Designing a minibinder against Ferrovum TsaB

The target is TsaB from Ferrovum, the dimerization subunit of the tRNA (adenosine(37)-N6)-threonylcarbamoyltransferase complex.

Target sequence: MTTTTFLALEFSTPLASVAVCHQNHVLASLEDSQPSPSERLWQQLHEVLHHSGKSLANLDAIAFGAGPGGFTGVRLACGIAQGLALSLKIPLFPVSTLECLTLTVPPSRVVTLLDARMNQVYLAAYDTTADGWSCVLEPRLCGPHDLPDLPSGDWIGVGSGAELWHELLRQRWPHQWQGVIPGQVPHATQIAQLARLRLENGSDQGVEARQAQPLYLRQRVALTRAERGK

Starting binder, 79 residues: MVITLTEEELQKKLDELKKKHPDLEPVFLKIKFEDDDDGDEDLVLSSKWKTKDGKITVTIYVVYNLSEGKFKEFKLEIE

Predicted structure:
Amino acid sequence: MTTTTFLALEFSTPLASVAVCHQNHVLASLEDSQPSPSERLWQQLHEVLHHSGKSLANLDAIAFGAGPGGFTGVRLACGIAQGLALSLKIPLFPVSTLECLTLTVPPSRVVTLLDARMNQVYLAAYDTTADGWSCVLEPRLCGPHDLPDLPSGDWIGVGSGAELWHELLRQRWPHQWQGVIPGQVPHATQIAQLARLRLENGSDQGVEARQAQPLYLRQRVALTRAERGK
Amino acid sequence: MVITLTEEELQKKLDELKKKHPDLEPVFLKIKFEDDDDGDEDLVLSSKWKTKDGKITVTIYVVYNLSEGKFKEFKLEIE
């Protein structure tokens, strides 16, 4: 087991979070459901470090929720993570917010869905049971009439999109859908845990700051200059 | 005095400073948002590094354009 200390950021939903994790332990975390002005953010980073007993010098890597999710929040998390990683000369671990929801439930076949607004959801599906954790449906943006086929088996739903569309999903997958586990949101502790697991199993050594990017599933923000017409 | 560098020049300078002062470590971080000339918001990260005896202080500034998702500017100050 590596002795890696992660700082993790997750800002893709209205519940923003930061965490410091060492090995397989969460040393400290903070959540914030209010808008995060610059002064609050850096104070929260110092506060979580203080509570963790770790210093900036102790950080070995930074993980961040790369989305999908709220555009402004995801971009902010990515920018902060990139700037910190460059300054501290440590690697970055971009982590899918759809993937991190799988850690909110026991090993199972999980469809993770996040409300993408405009009557759409971000959707992915994972099988976390057996020998290997696997991505069964790659992350995608779906409307109510273009939900993909789901492989056989018993599937549960997790995330805001699952709660929003529970009846639609039950009708779409009548033989596979087992229901929704409510109240699960992406969190910085899950982001850190996934990054650590990938580092431990050798599948991911992190990336340099300039190489990190958010996962953009919506080609353009709905509020783009062209769409505004102003 | 603050020196503007490319990303590559910054990394090279930091490597030199760490070799010369192995006890140099980060001690402070500040993040702020600044308006830019083009109407976009920049994220400015500054980190302060000090030797244990406090005789050397290095401040790194990284400016990041939030709308483009790109690094914009790098500055270094040694005191």

The site is mostly helical. On the target it includes the stretches from S38 to H46 and from R75 to L88, along with L56, A57, A209, R210, R225 and the loop residue K89. All structures here are computer models, and every effect on binding is predicted from them, not measured.

Each candidate is made from the reference, the best design so far, and compared with it. Mutations are always in the binder.

1. Is the E25->L, F28->I, L45->A candidate worth ordering: does it bind better or worse than the reference? Prediction: worse. All three positions lie on strands. Binder L45 rests on target I80, G83 and L84, while alanine reaches only G83. Binder I28 gives up the phenylalanine's contact with target W42, L25 only grazes target A57, and L29 loses its backbone hydrogen bond to target H46. New contacts elsewhere apparently do not make up for these losses.

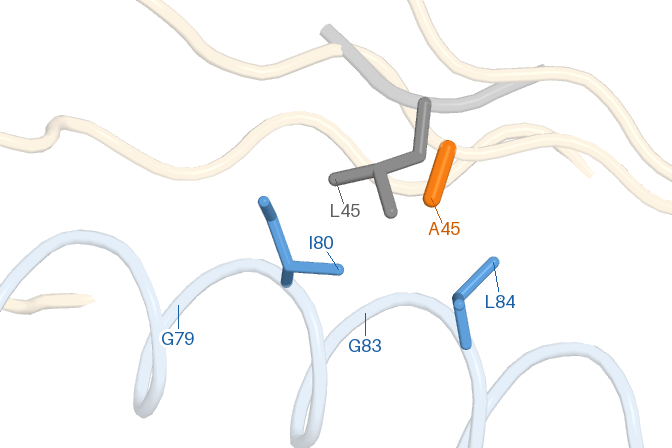
Binder L45->A beside target G79, I80, G83 and L84, with the old side chain in gray, the new one in orange and target residues in blue. The close-ups each come from a single predicted structure, whose polar contacts are dashed; the text follows the consensus of the predictions, so the two can differ.

2. Would P26->N with L66->N hurt binding? Prediction: yes, badly. In the reference, binder P26 sits against target L56, A57 and L88. Binder L66, in a loop, lies on target R75 and L76 and hydrogen-bonds to R75 through its backbone. The candidate has no reliable modelled pose. Polar asparagine probably suits these largely nonpolar contacts poorly, though either mutation could be responsible.

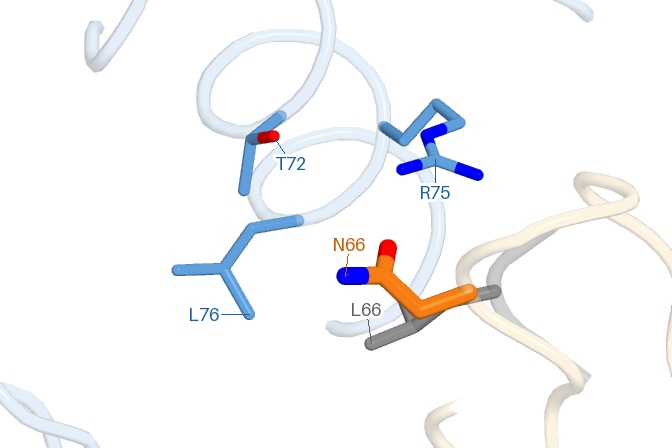
Binder L66->N near target T72, R75 and L76.

3. Does L10->I with K32->A sacrifice binding strength? Prediction: yes, some strength is lost. Binder position 10, in the helix, only brushes target L86 before and after, and strand position 32 likewise brushes target S38. The contacts do not explain the drop.

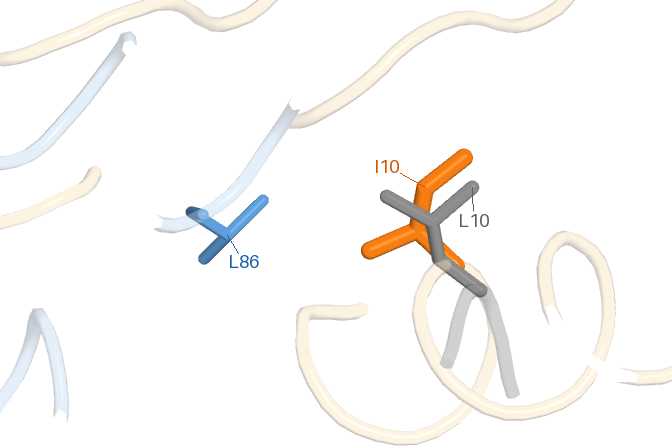
Binder L10->I near target L86.

4. What happens to binding with E25->L and L45->K? Prediction: it gets much weaker. No dependable pose emerges. Binder E25 contacts target A57 in the reference, but L45->K is the likelier culprit, since it puts a charge where leucine covers target I80, G83 and L84. Burying lysine without an acidic partner is usually costly.

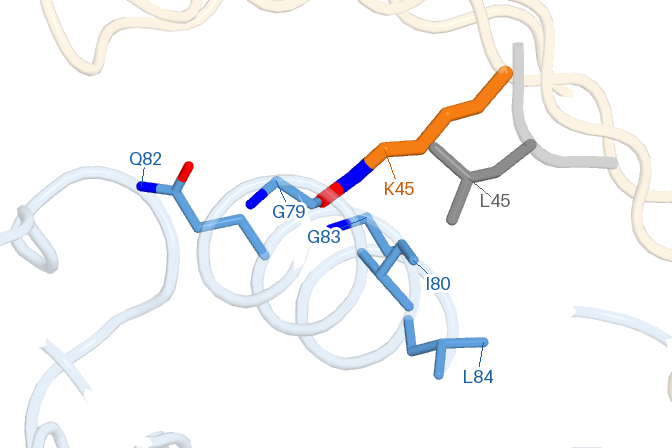
Binder L45->K beside target G79, I80, Q82, G83 and L84.

5. Does the L14->I, L29->H candidate bind less or more avidly than the reference? Prediction: less avidly. In the binder's helix, I14 moves into closer contact with target K89. On the strand, H29 keeps target L84 and adds W42 and L56, but lacks the leucine's backbone hydrogen bond to H46. Binder E25 also leaves target A57, and L66 stops packing against target R75. These losses, or a polar ring among nonpolar neighbours, may outweigh the gains.

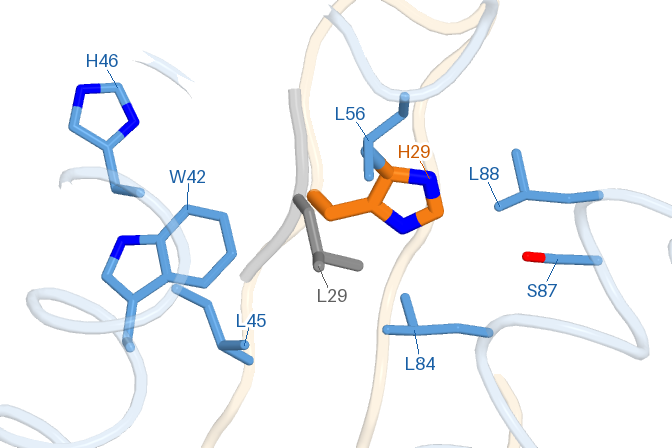
Binder L29->H among target W42, L45, H46, L56, L84, S87 and L88.

6. True or false: F28->R, I31->V and L66->F together would outperform the reference. Prediction: false, they would fall far short. The model cannot place this candidate with confidence. Binder F28 and I31 both lean on target W42 in the reference, and I31 also meets I80. Arginine replaces an aromatic ring with a charge, valine shortens the reach, and phenylalanine adds bulk beside target R75 and L76. Any of these could contribute.

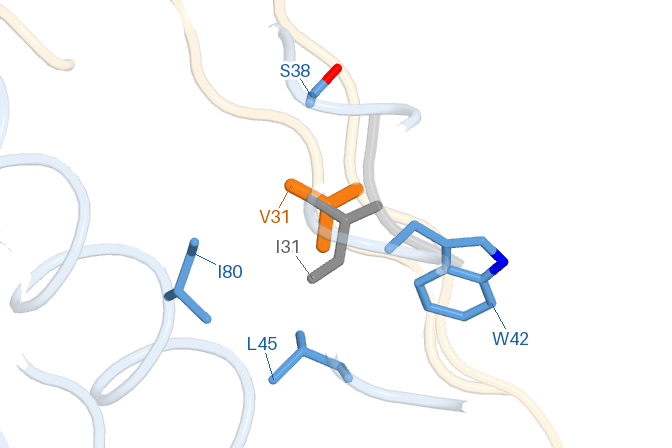
Binder I31->V near target S38, W42, L45 and I80.

7. Before ordering L29->S with L66->W, should we expect better or worse binding? Prediction: far worse. The pose is uncertain, so there are no new contacts to read. Serine offers little to cover target L84, and tryptophan may be too large for the leucine's place on target R75 and L76. Asparagine, phenylalanine and tryptophan at binder position 66 all appear in candidates without a clear pose, though never as the only mutation.

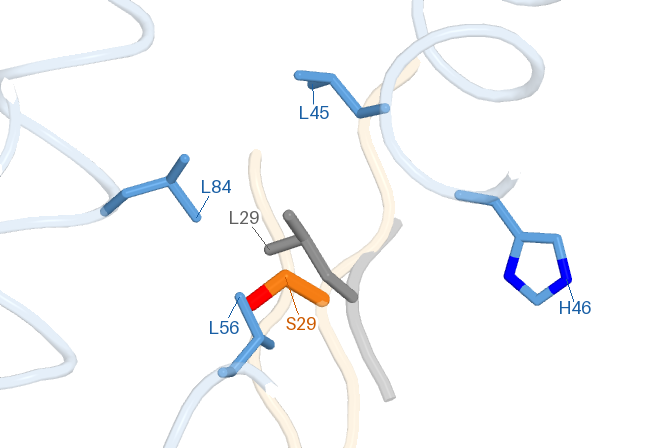
Binder L29->S near target L45, H46, L56 and L84.

8. Would E25->K, S67->Q and E68->K hurt how the binder sticks? Prediction: no, they should help. Binder K25 contacts target A57 just as glutamate does. In the binder's loop, Q67 loses the serine's faint touch on target R75, and position 68 has no lasting target contact either way. The contacts leave the gain unexplained, though making this acidic binder less negative may play a part. All three mutations enter the reference.

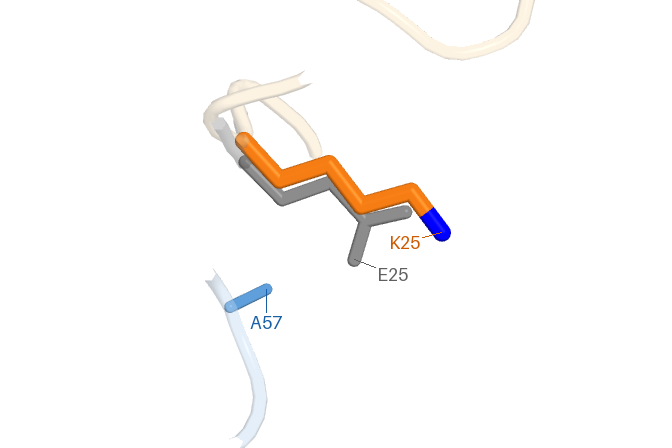
Binder E25->K next to target A57.

9. Is binding strength sacrificed by F33->H with G69->W? Prediction: yes, heavily. Binder F33, on a strand, spans target S38 and L76, whereas histidine keeps only S38. Binder G69 merely skims target R75 and Q82, while tryptophan lies against R75, C78, P214 and Y216 and hydrogen-bonds to Y216. Meanwhile binder L66 loses its backbone hydrogen bond to target R75. The new patch looks attractive, but it may unsettle the neighbouring loop or fail to repay the loss at L76.

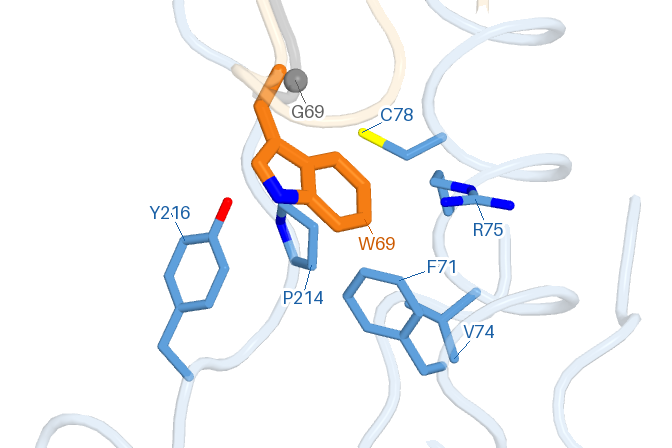
Binder G69->W among target F71, V74, R75, C78, P214 and Y216.

10. What becomes of binding if we go with F33->E, L45->M and F71->S? Prediction: it weakens sharply. No trustworthy pose is found. Glutamate brings a charge to the phenylalanine's place by target L76, and serine removes the binder ring that spans target Q82, G83, L86, A209 and R210. Losing these aromatics seems more disruptive than offering methionine to target G83 and L84, but this candidate cannot separate the effects.

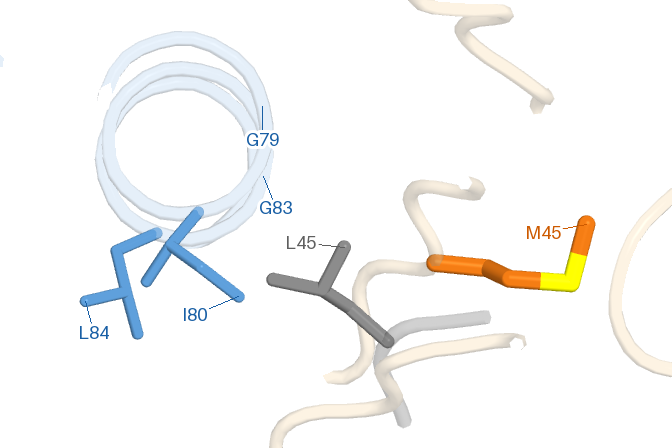
Binder L45->M beside target G79, I80, G83 and L84.

11. Would the L29->V, I31->F, L45->M candidate bind less or more avidly? Prediction: more avidly. Binder V29 retains the backbone hydrogen bond to target H46 and the contact with L84, and adds L56. Binder F31 meets the same target L41, W42 and I80 as isoleucine, perhaps filling the space better. Binder M45 lies over target G79 and G83 instead of G83 and L84; glycines leave room for a flexible, nonpolar side chain to approach the helix. Binder F71 loses target R210. The three mutations share the credit and join the reference, so methionine is evidently tolerable at 45.

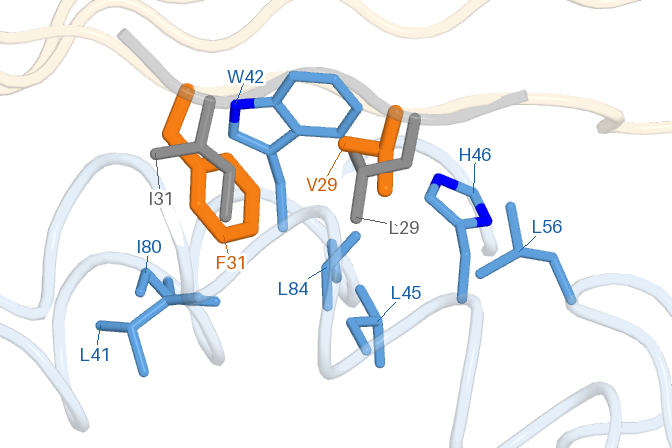
Binder L29->V and I31->F among target L41, W42, L45, H46, L56, I80 and L84.

12. True or false: K25->H, E34->K and E41->D together would outperform the reference. Prediction: false, the two would roughly tie. Binder H25 drifts from target A57, and position 34 only grazes target R225 either way. On its strand, binder D41 keeps the salt bridge to target R225, drops the one to R228, and gains contact with T224 and a hydrogen bond to the R225 backbone. Elsewhere, binder Q11 gains a hydrogen bond to target K89 and Y64 loses one to target R75. The trades seem to cancel, and the reference stays.

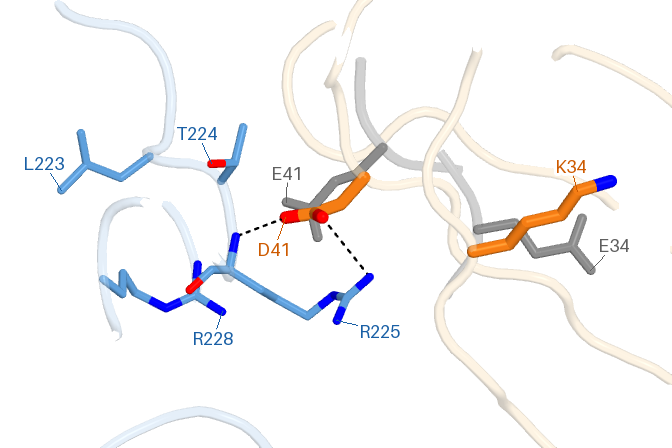
Binder E41->D and E34->K near target L223, T224, R225 and R228.

13. If we order S47->V with Q67->D, should it bind better or worse than the reference? Prediction: better. On its strand, binder V47 settles against target S87, which serine hardly reaches. Binder Q67 only brushes target A222, L223 and T224, whereas aspartate forms a salt bridge with R75. The binder's helix also engages target K89 through Q11 and L14, although binder Y64 lets go of target R75. Closer packing and charge pairing plausibly both help, and both mutations are carried forward.

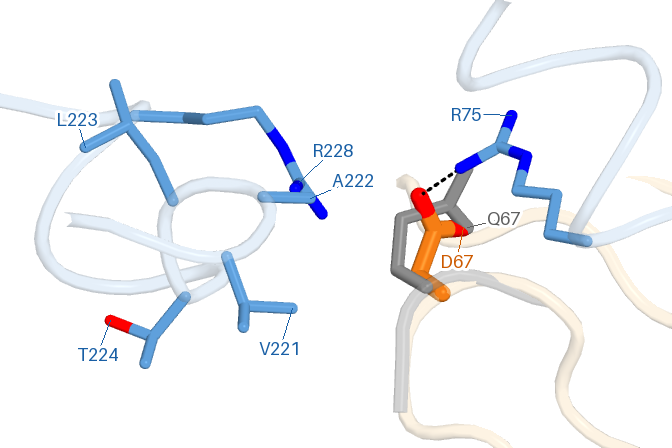
Binder Q67->D near target R75, V221, A222, L223, T224 and R228.

14. Would L10->F, F31->L and K32->R hurt binding? Prediction: yes, it suffers. Binder L31 keeps target L41, W42 and I80 but loses target L45, and R32 only skims target S38. Binder F10 now presses on target L86, yet E7 and Q11 lose their contacts with it, suggesting that the larger ring nudges the helix. Binder E41 also loses a salt bridge to target R75. New backbone hydrogen bonds from binder L66 and D67 to that arginine apparently do not compensate.

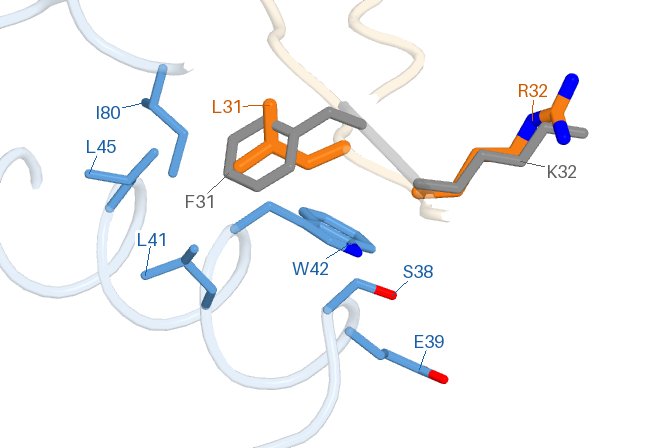
Binder F31->L and K32->R near target S38, E39, L41, W42, L45 and I80.

15. Do K18->W, M45->R and K68->E sacrifice binding strength? Prediction: yes, a great deal. The model finds no convincing pose. Binder K18 and K68 make no persistent target contact in the reference, while M45 covers target I80, G83 and L84. As with lysine earlier, a charge on this nonpolar patch is the most plausible cause, though the other mutations may contribute.

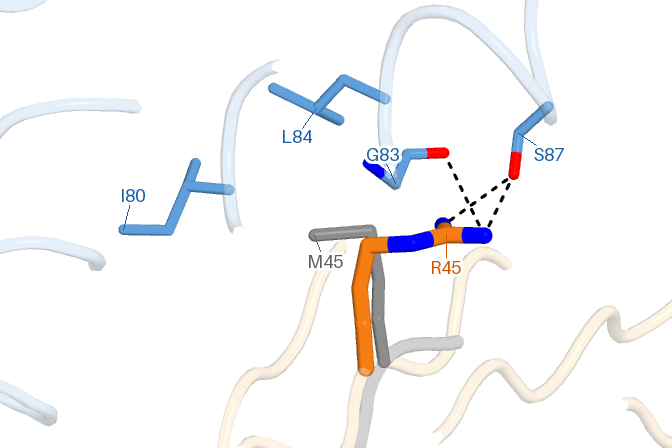
Binder M45->R beside target I80, G83, L84 and S87.

The best design overall is candidate 13, which has a confidently modelled interface and is predicted to bind far better than the start. It carries E25->K, L29->V, I31->F, L45->M, S47->V, S67->D and E68->K.

Final binder: MVITLTEEELQKKLDELKKKHPDLKPVFVKFKFEDDDDGDEDLVMSVKWKTKDGKITVTIYVVYNLDKGKFKEFKLEIE

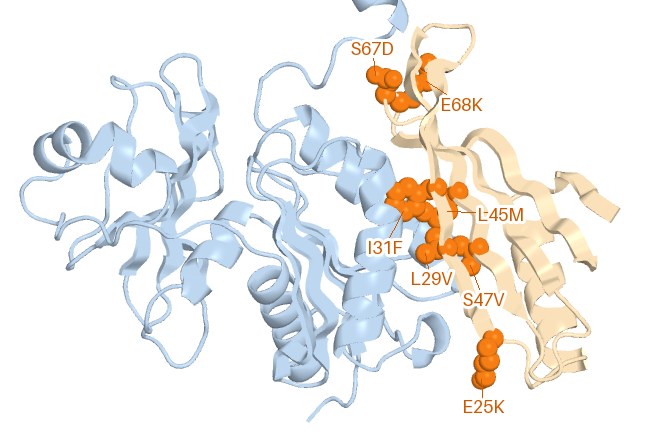
The final complex, with the target in pale blue, the binder in pale orange and side chains that differ from the start as orange spheres.

What this target wants, as far as the predictions show, is nonpolar strand residues laid across its helices. They favor phenylalanine at binder position 31 against target L41, W42, L45 and I80, valine at 29 with its backbone bonded to target H46, methionine or leucine at 45 over target G83 and L84, and valine at 47 against target S87. They also favor keeping binder P26 on target L56 and L88, F28 on target W42, F33 on target L76, F71 on target L86 and its neighbours, and L66 on target R75. Around this core, the best model pairs acidic binder residues 41 and 67 with target R75, and binder Q11 and D15 with target K89.

The predictions disfavor a positive charge or a very small side chain at binder position 45, polar replacements at 26, 29, 33, 66 and 71, and bulky rings at 66 and 69. Since every candidate combines mutations, each of these preferences is an inference from the group in which it appears.